Substitutions in a minibinder against YhaI

The target is the uncharacterized Bacillus subtilis protein YhaI: MDSMDHRIERLEYYIQLLVKTVDMDRYPFYALLIDKGLSKEEGEAVMRICDELSEELATQKAQGFVTFDKLLALFAGQLNEKLDVHETIFALYEQGLYQELMEVFIDIMKHFD

The starting binder, and first reference, is: SLEEMLEEMIRELTRQIREAIREFRRAAAEGDEESEEAFKAMIVNLLKRKYALIMMLKEVRAQ

Folding the sequences together gives this model.
């Protein structure tokens, strides 16, 4: 039976080894979660926000909407305070997560008006 | 320099975005629908401005 300290030290060692072998450029969103110190629960909450907004995007597209500024505002308003809005969108997009939603957000931000 | 000026503008917009988000959350919690809609619009406009500066900074750094 390992003590809590021994288990934590072993896990930290395994994590250090994994970090040396993983190409973090391929996983920018996971790297962002680690860098900003988000817990499992906090990281899952970010993904739930994206899940819900992706469903709403599909609904609004089916209803004939062609502008989605409200979804971007809701994303910004619900996002964990540890995370910057642009950095998170770029990280999700580059990792290939929620691509349709992230493309919409980027398209909104490119608009000059 | 141009790079330093862009970085300073991005920091200021980041501060303004955080403030607008706080005001949005406050208006939503208070049931102030008029303010909530105004802050949603402000958030989007600030995000667009910061996006443009981020893209300009990337171009400057690529020179």

All structures and outcomes here are predictions from a structural model, plausible but untested by experiment.

Is predicted binding tighter, looser or the same with F24->Y + K40->Q? Tighter, and this variant becomes the reference. On the binder's first helix, Y24 rests against target G77 as phenylalanine does. On the second, Q40 keeps the contact with target A73 and adds K70. Removing a positive charge near that lysine may help, though neither substitution is tested alone.

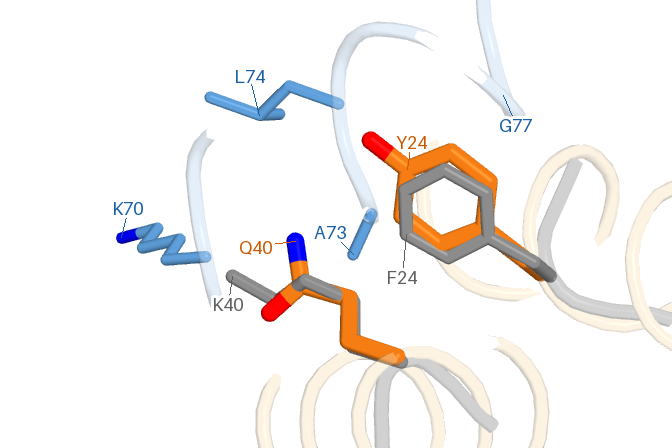
K40->Q and F24->Y beside target K70, A73, L74 and G77, with old side chains gray, new ones orange and target residues blue. Only one of the repeated predictions is pictured each time, with dashes for its possible hydrogen bonds; the text counts only contacts that most of the models share.

Does R18->K + M42->R help or hurt in the model? It hurts, so the reference stays. Neither position, on the first and second helix respectively, holds a steady contact with the target before or after, leaving the loss unexplained.

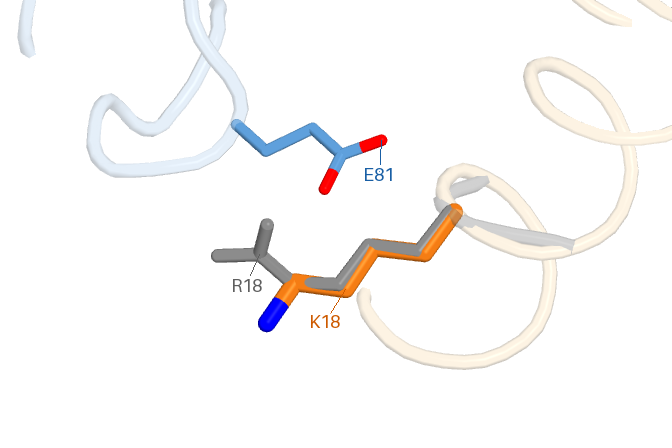
R18->K near target E81.

If the binder carried E19->R + M42->R + N45->Y + A52->P, would its predicted binding get stronger? Yes, slightly, and all four carry forward. Only P52 gains a target contact, against F112. Elsewhere, binder K48 forms a salt bridge with target D69 and binder M55 meets target F90, while binder Y51 leaves target I106. Proline can bend a helix, so a small repositioning may be responsible.

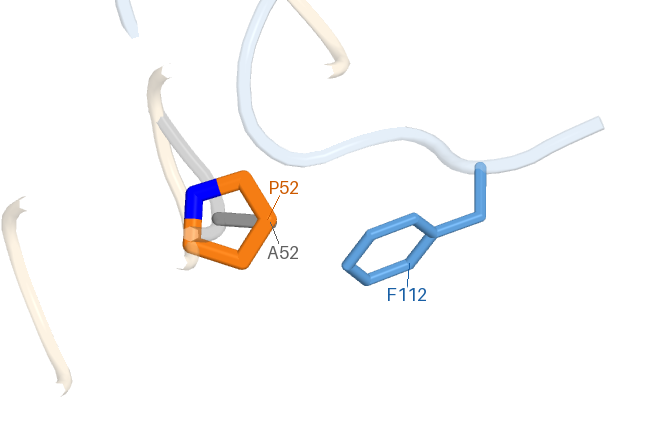
A52->P beside target F112.

Is R19->E + E36->A tolerated without loss of predicted affinity? Yes, with affinity about unchanged, and the reference is kept. Neither position engages the target in either form, which may explain why even a charge reversal matters little. Binder R49 picks up target F112 without evident benefit.

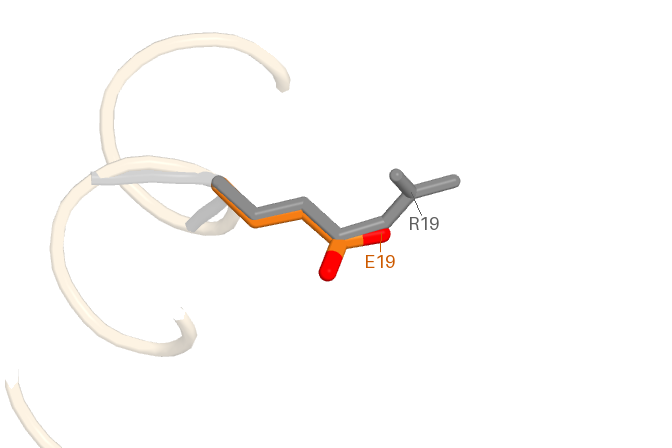
R19->E, with no target residue close enough to draw.

What is the verdict on A38->M + R49->A: tighter, looser or the same modelled binding? Tighter, making this the new reference. Position 38 stays off the target, whereas A49 settles against target F112, which arginine does not steadily touch in the previous reference. A small nonpolar side chain may suit that ring better than a long charged one, although M38 could also contribute.

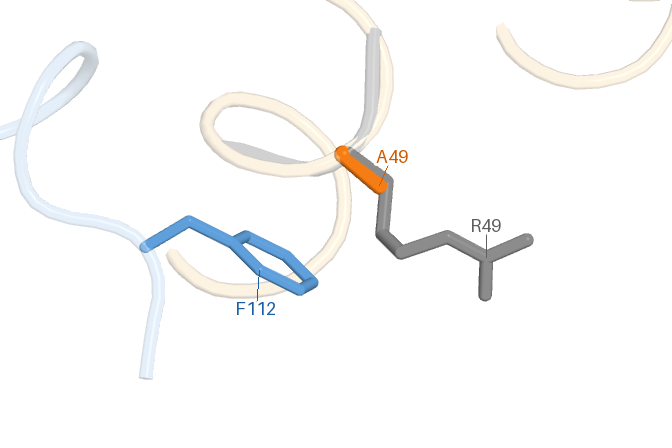
R49->A beside target F112.

Is Q40->M + Y51->R expected to help or hurt? It hurts badly and is discarded. Binder Y51, on the second helix, lies against target H86, F90, M109 and K110. Arginine loses H86 and F90 and brings a positive charge close to K110, while binder I54 also leaves F90. M40 broadens its target contacts from A73 to include K70 and L74, so the lost ring and the repulsion are the likelier causes.

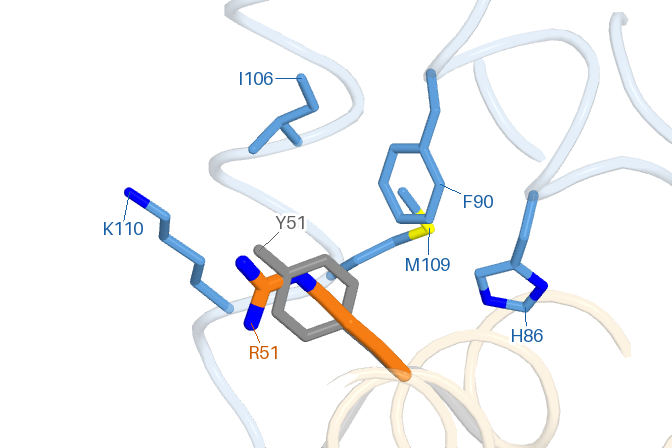
Y51->R among target H86, F90, I106, M109 and K110.

Would Q40->M + R42->M + K48->R + I54->M strengthen computed binding? No, it would stay about the same, and the reference stands. M40 again adds target K70 and L74, and position 42 remains out of contact. R48 preserves the salt bridge to target D69, but moves its hydrogen bond from the backbone of H111 to that of I108 and loses F112. M54 keeps target H86 but not F90. These gains and losses may be minor, or may cancel.

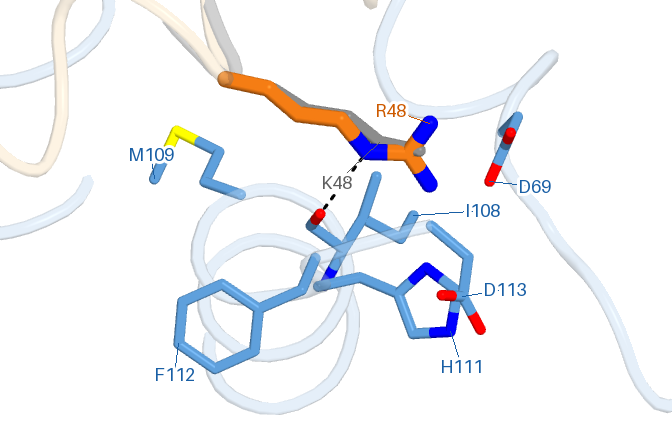
K48->R among target D69, I108, M109, H111, F112 and D113.

Can the binder take E12->D + E36->A + A49->K + K50->A without losing predicted affinity? No, the loss is large, and none is kept. Positions 12 and 36 make no steady contact. K49 gives up target F112, while A50 loses the salt bridge to target D84 and only grazes H86. Binder Y51 also leaves H86. Moving the lysine one place along the helix turns it in another direction, so it probably cannot replace K50.

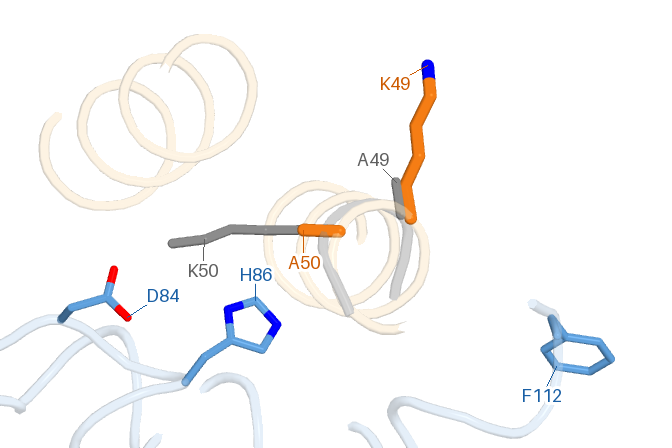
K50->A and A49->K near target D84, H86 and F112.

Does Y24->F + Q40->M leave modelled binding tighter, looser or the same? About the same, so the reference holds. Either ring at position 24 covers target G77, suggesting that the hydroxyl is dispensable. M40 reaches target K70 and L74 as well as A73, but the broader contact brings no net gain in this pairing.

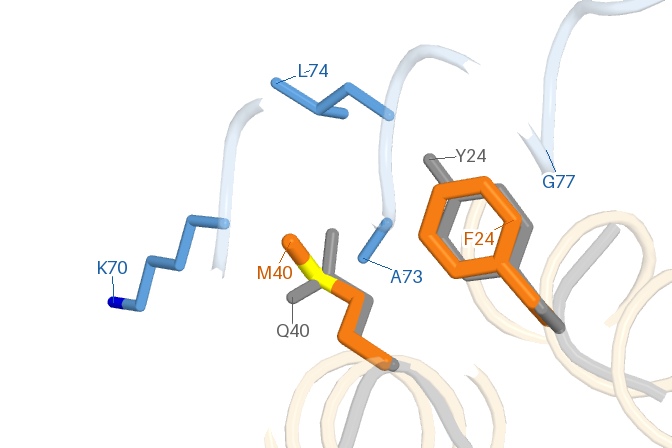
Q40->M and Y24->F beside target K70, A73, L74 and G77.

Does R18->Q + Y45->F + K50->T + I54->Q help or hurt predicted binding? It hurts greatly and is dropped. In the current reference, R18 donates a hydrogen bond to the backbone of target E81 and Y45 touches target F112; both contacts disappear. T50 still meets target H86 but cannot form the salt bridge with D84. Q54 retains target H86 and F90, though with a more polar side chain. Several of these changes may share the blame.

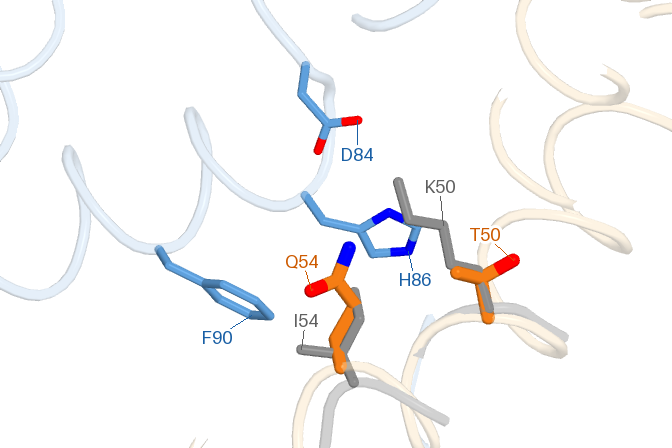
I54->Q and K50->T near target D84, H86 and F90.

With Q16->M + A28->R, would binding be expected to strengthen? No, it would weaken, and the reference remains. On the first helix, position 16 stays clear of the target and R28 merely brushes target Q78. Meanwhile binder L47 and K48 both lose target M109, and K48 loses its hydrogen bond to the H111 backbone, so the cost may be indirect.

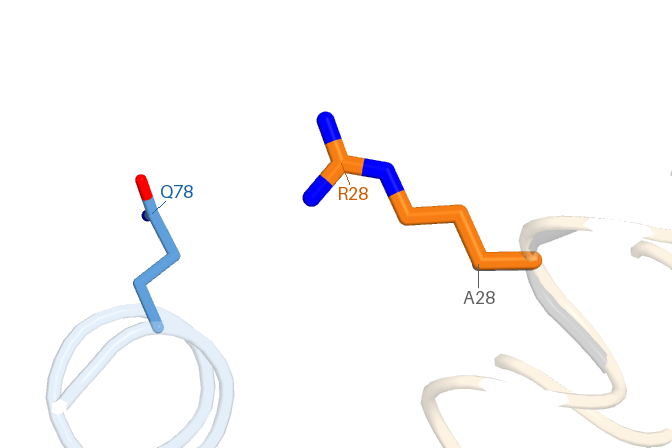
A28->R near target Q78.

Is R25->L + M55->L tolerated without loss of computed affinity? No, affinity falls, and the variant is set aside. Binder R25 forms hydrogen bonds to the target backbone at G77 and L79, plus a salt bridge with E81. A leucine side chain can do neither and scarcely reaches G77. L55 also loses methionine's contact with target F90, so either substitution could be costly.

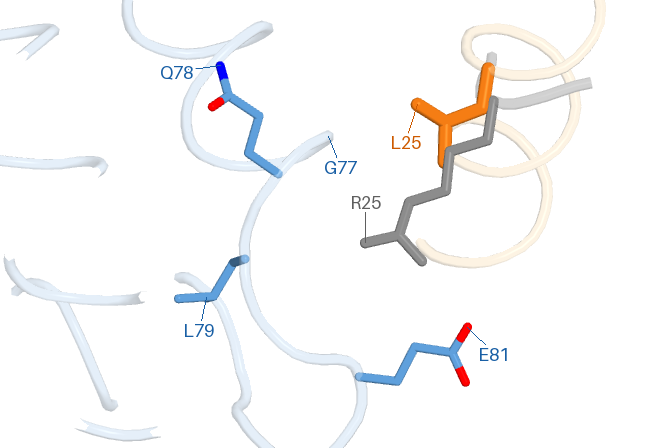
R25->L beside target G77, Q78, L79 and E81.

Tighter, looser or the same: what is predicted for I21->F + Q40->L + V44->K + L47->V? Far looser, and it is not kept. In the reference, I21 touches target A76, Q40 touches A73, V44 touches D69 and A73, and L47 nestles among target L72, V85, H86 and M109. The model cannot place the variant reliably, so its contacts are unknown. Larger residues at 21 and 44 and a shorter one at 47 plausibly spoil the fit.

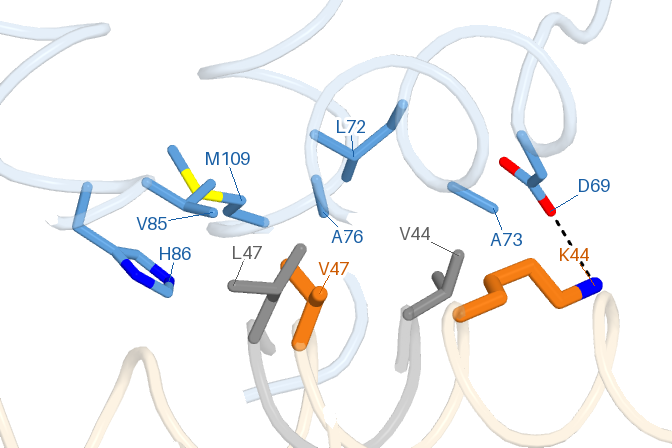
L47->V and V44->K with target D69, L72, A73, A76, V85, H86 and M109.

Should Y24->T + L47->Q help or hurt, according to the model? It hurts severely, leaving no trustworthy bound arrangement, and the reference stays. Threonine removes the ring over target G77, while glutamine offers a polar amide to the largely nonpolar site around target L72, V85 and M109. Burying an amide without partners is generally costly, though its share of this loss is uncertain.

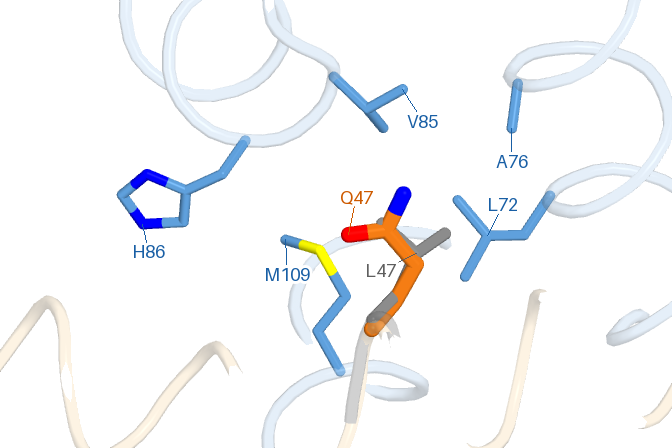
L47->Q with target L72, A76, V85, H86 and M109.

If the binder carried Q40->P + Y51->N, would modelled binding get stronger? No, it would weaken sharply, so neither is adopted. N51 retains target H86 and M109 but loses F90 and K110, and binder I54 also leaves F90. As with arginine, the missing aromatic ring may matter. P40, which trades target A73 for K70, could also disturb its helix.

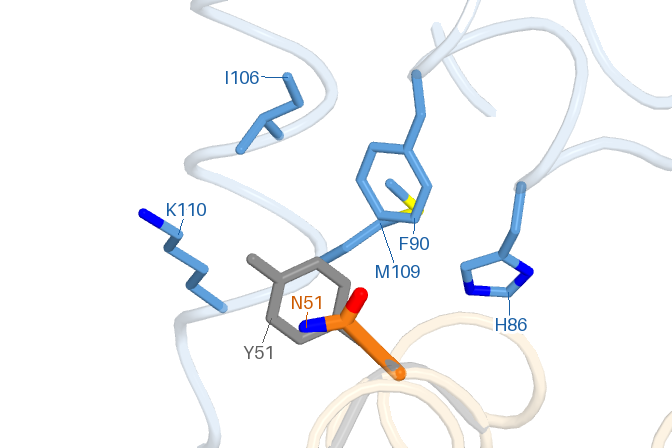
Y51->N among target H86, F90, I106, M109 and K110.

Does predicted affinity hold up under R25->Q + K50->S? No, it drops, and the reference is unchanged. Q25 keeps a hydrogen bond to the backbone of target G77 but loses L79 and the E81 salt bridge. S50 loses the bridge to target D84 and hardly meets H86. Neutral polar side chains seem a poor replacement for this pair of positive charges.

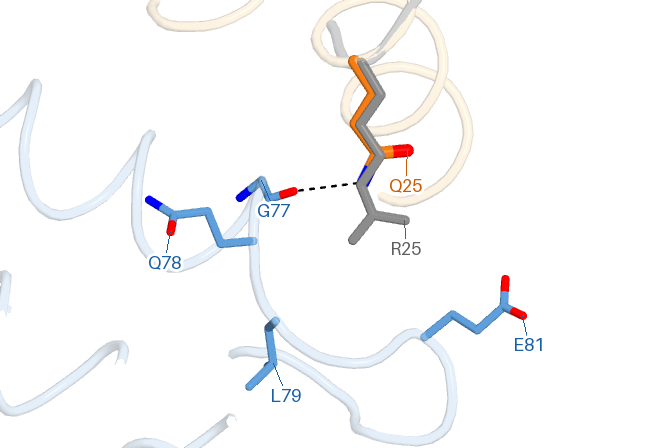
R25->Q beside target G77, Q78, L79 and E81.

Is computed binding tighter, looser or the same with Y24->K + Q40->M + V44->H + L47->N? Far looser, and the variant is rejected. With no dependable placement on the target, new contacts cannot be assigned. M40 is tolerated in other variants, so suspicion falls on the polar replacements for binder Y24, V44 and L47, which normally cover target G77, A73 and the site around L72.

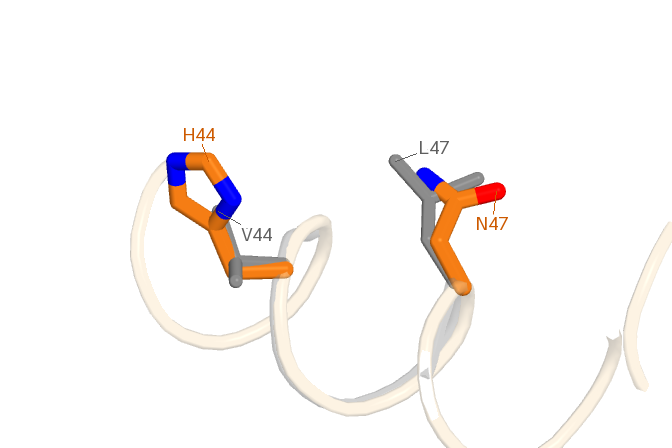
L47->N and V44->H, with the old binder laid onto the new pose and no target residue close enough to draw.

The best design is the reference established by A38->M + R49->A, which also carries F24->Y + K40->Q and E19->R + M42->R + N45->Y + A52->P. It is predicted to bind far better than the start, with a confidently modelled interface.

Its sequence is: SLEEMLEEMIRELTRQIRRAIREYRRAAAEGDEESEEMFQARIVYLLKAKYPLIMMLKEVRAQ

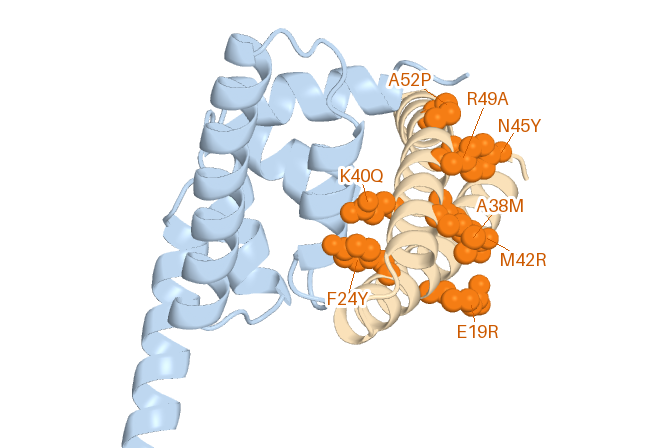
The final complex, with the target pale blue, the binder pale orange and side chains that differ from the start as orange spheres.

The predictions favor a largely nonpolar face on the binder's second helix: leucine at 47 for target L72, V85, H86 and M109, and an aromatic ring at 51 for target H86, F90, M109 and K110. Binder V44, I54 and M55 extend that face, and a small residue at 49 suits target F112. On the first helix, they favor keeping I21 against target A76 and either tyrosine or phenylalanine at 24 over target G77.

Around this core, the model prefers positive side chains with acidic partners: R25 for target E81 and the nearby backbone, K50 for target D84, and lysine or arginine at 48 for target D69. It also favors keeping R18, and a neutral glutamine or methionine at 40, near target K70. Because substitutions come in groups, each preference is an inference, but the predictions argue against polar replacements at 24, 44 and 47, losing the ring at 51, and removing the charge at 25 or 50.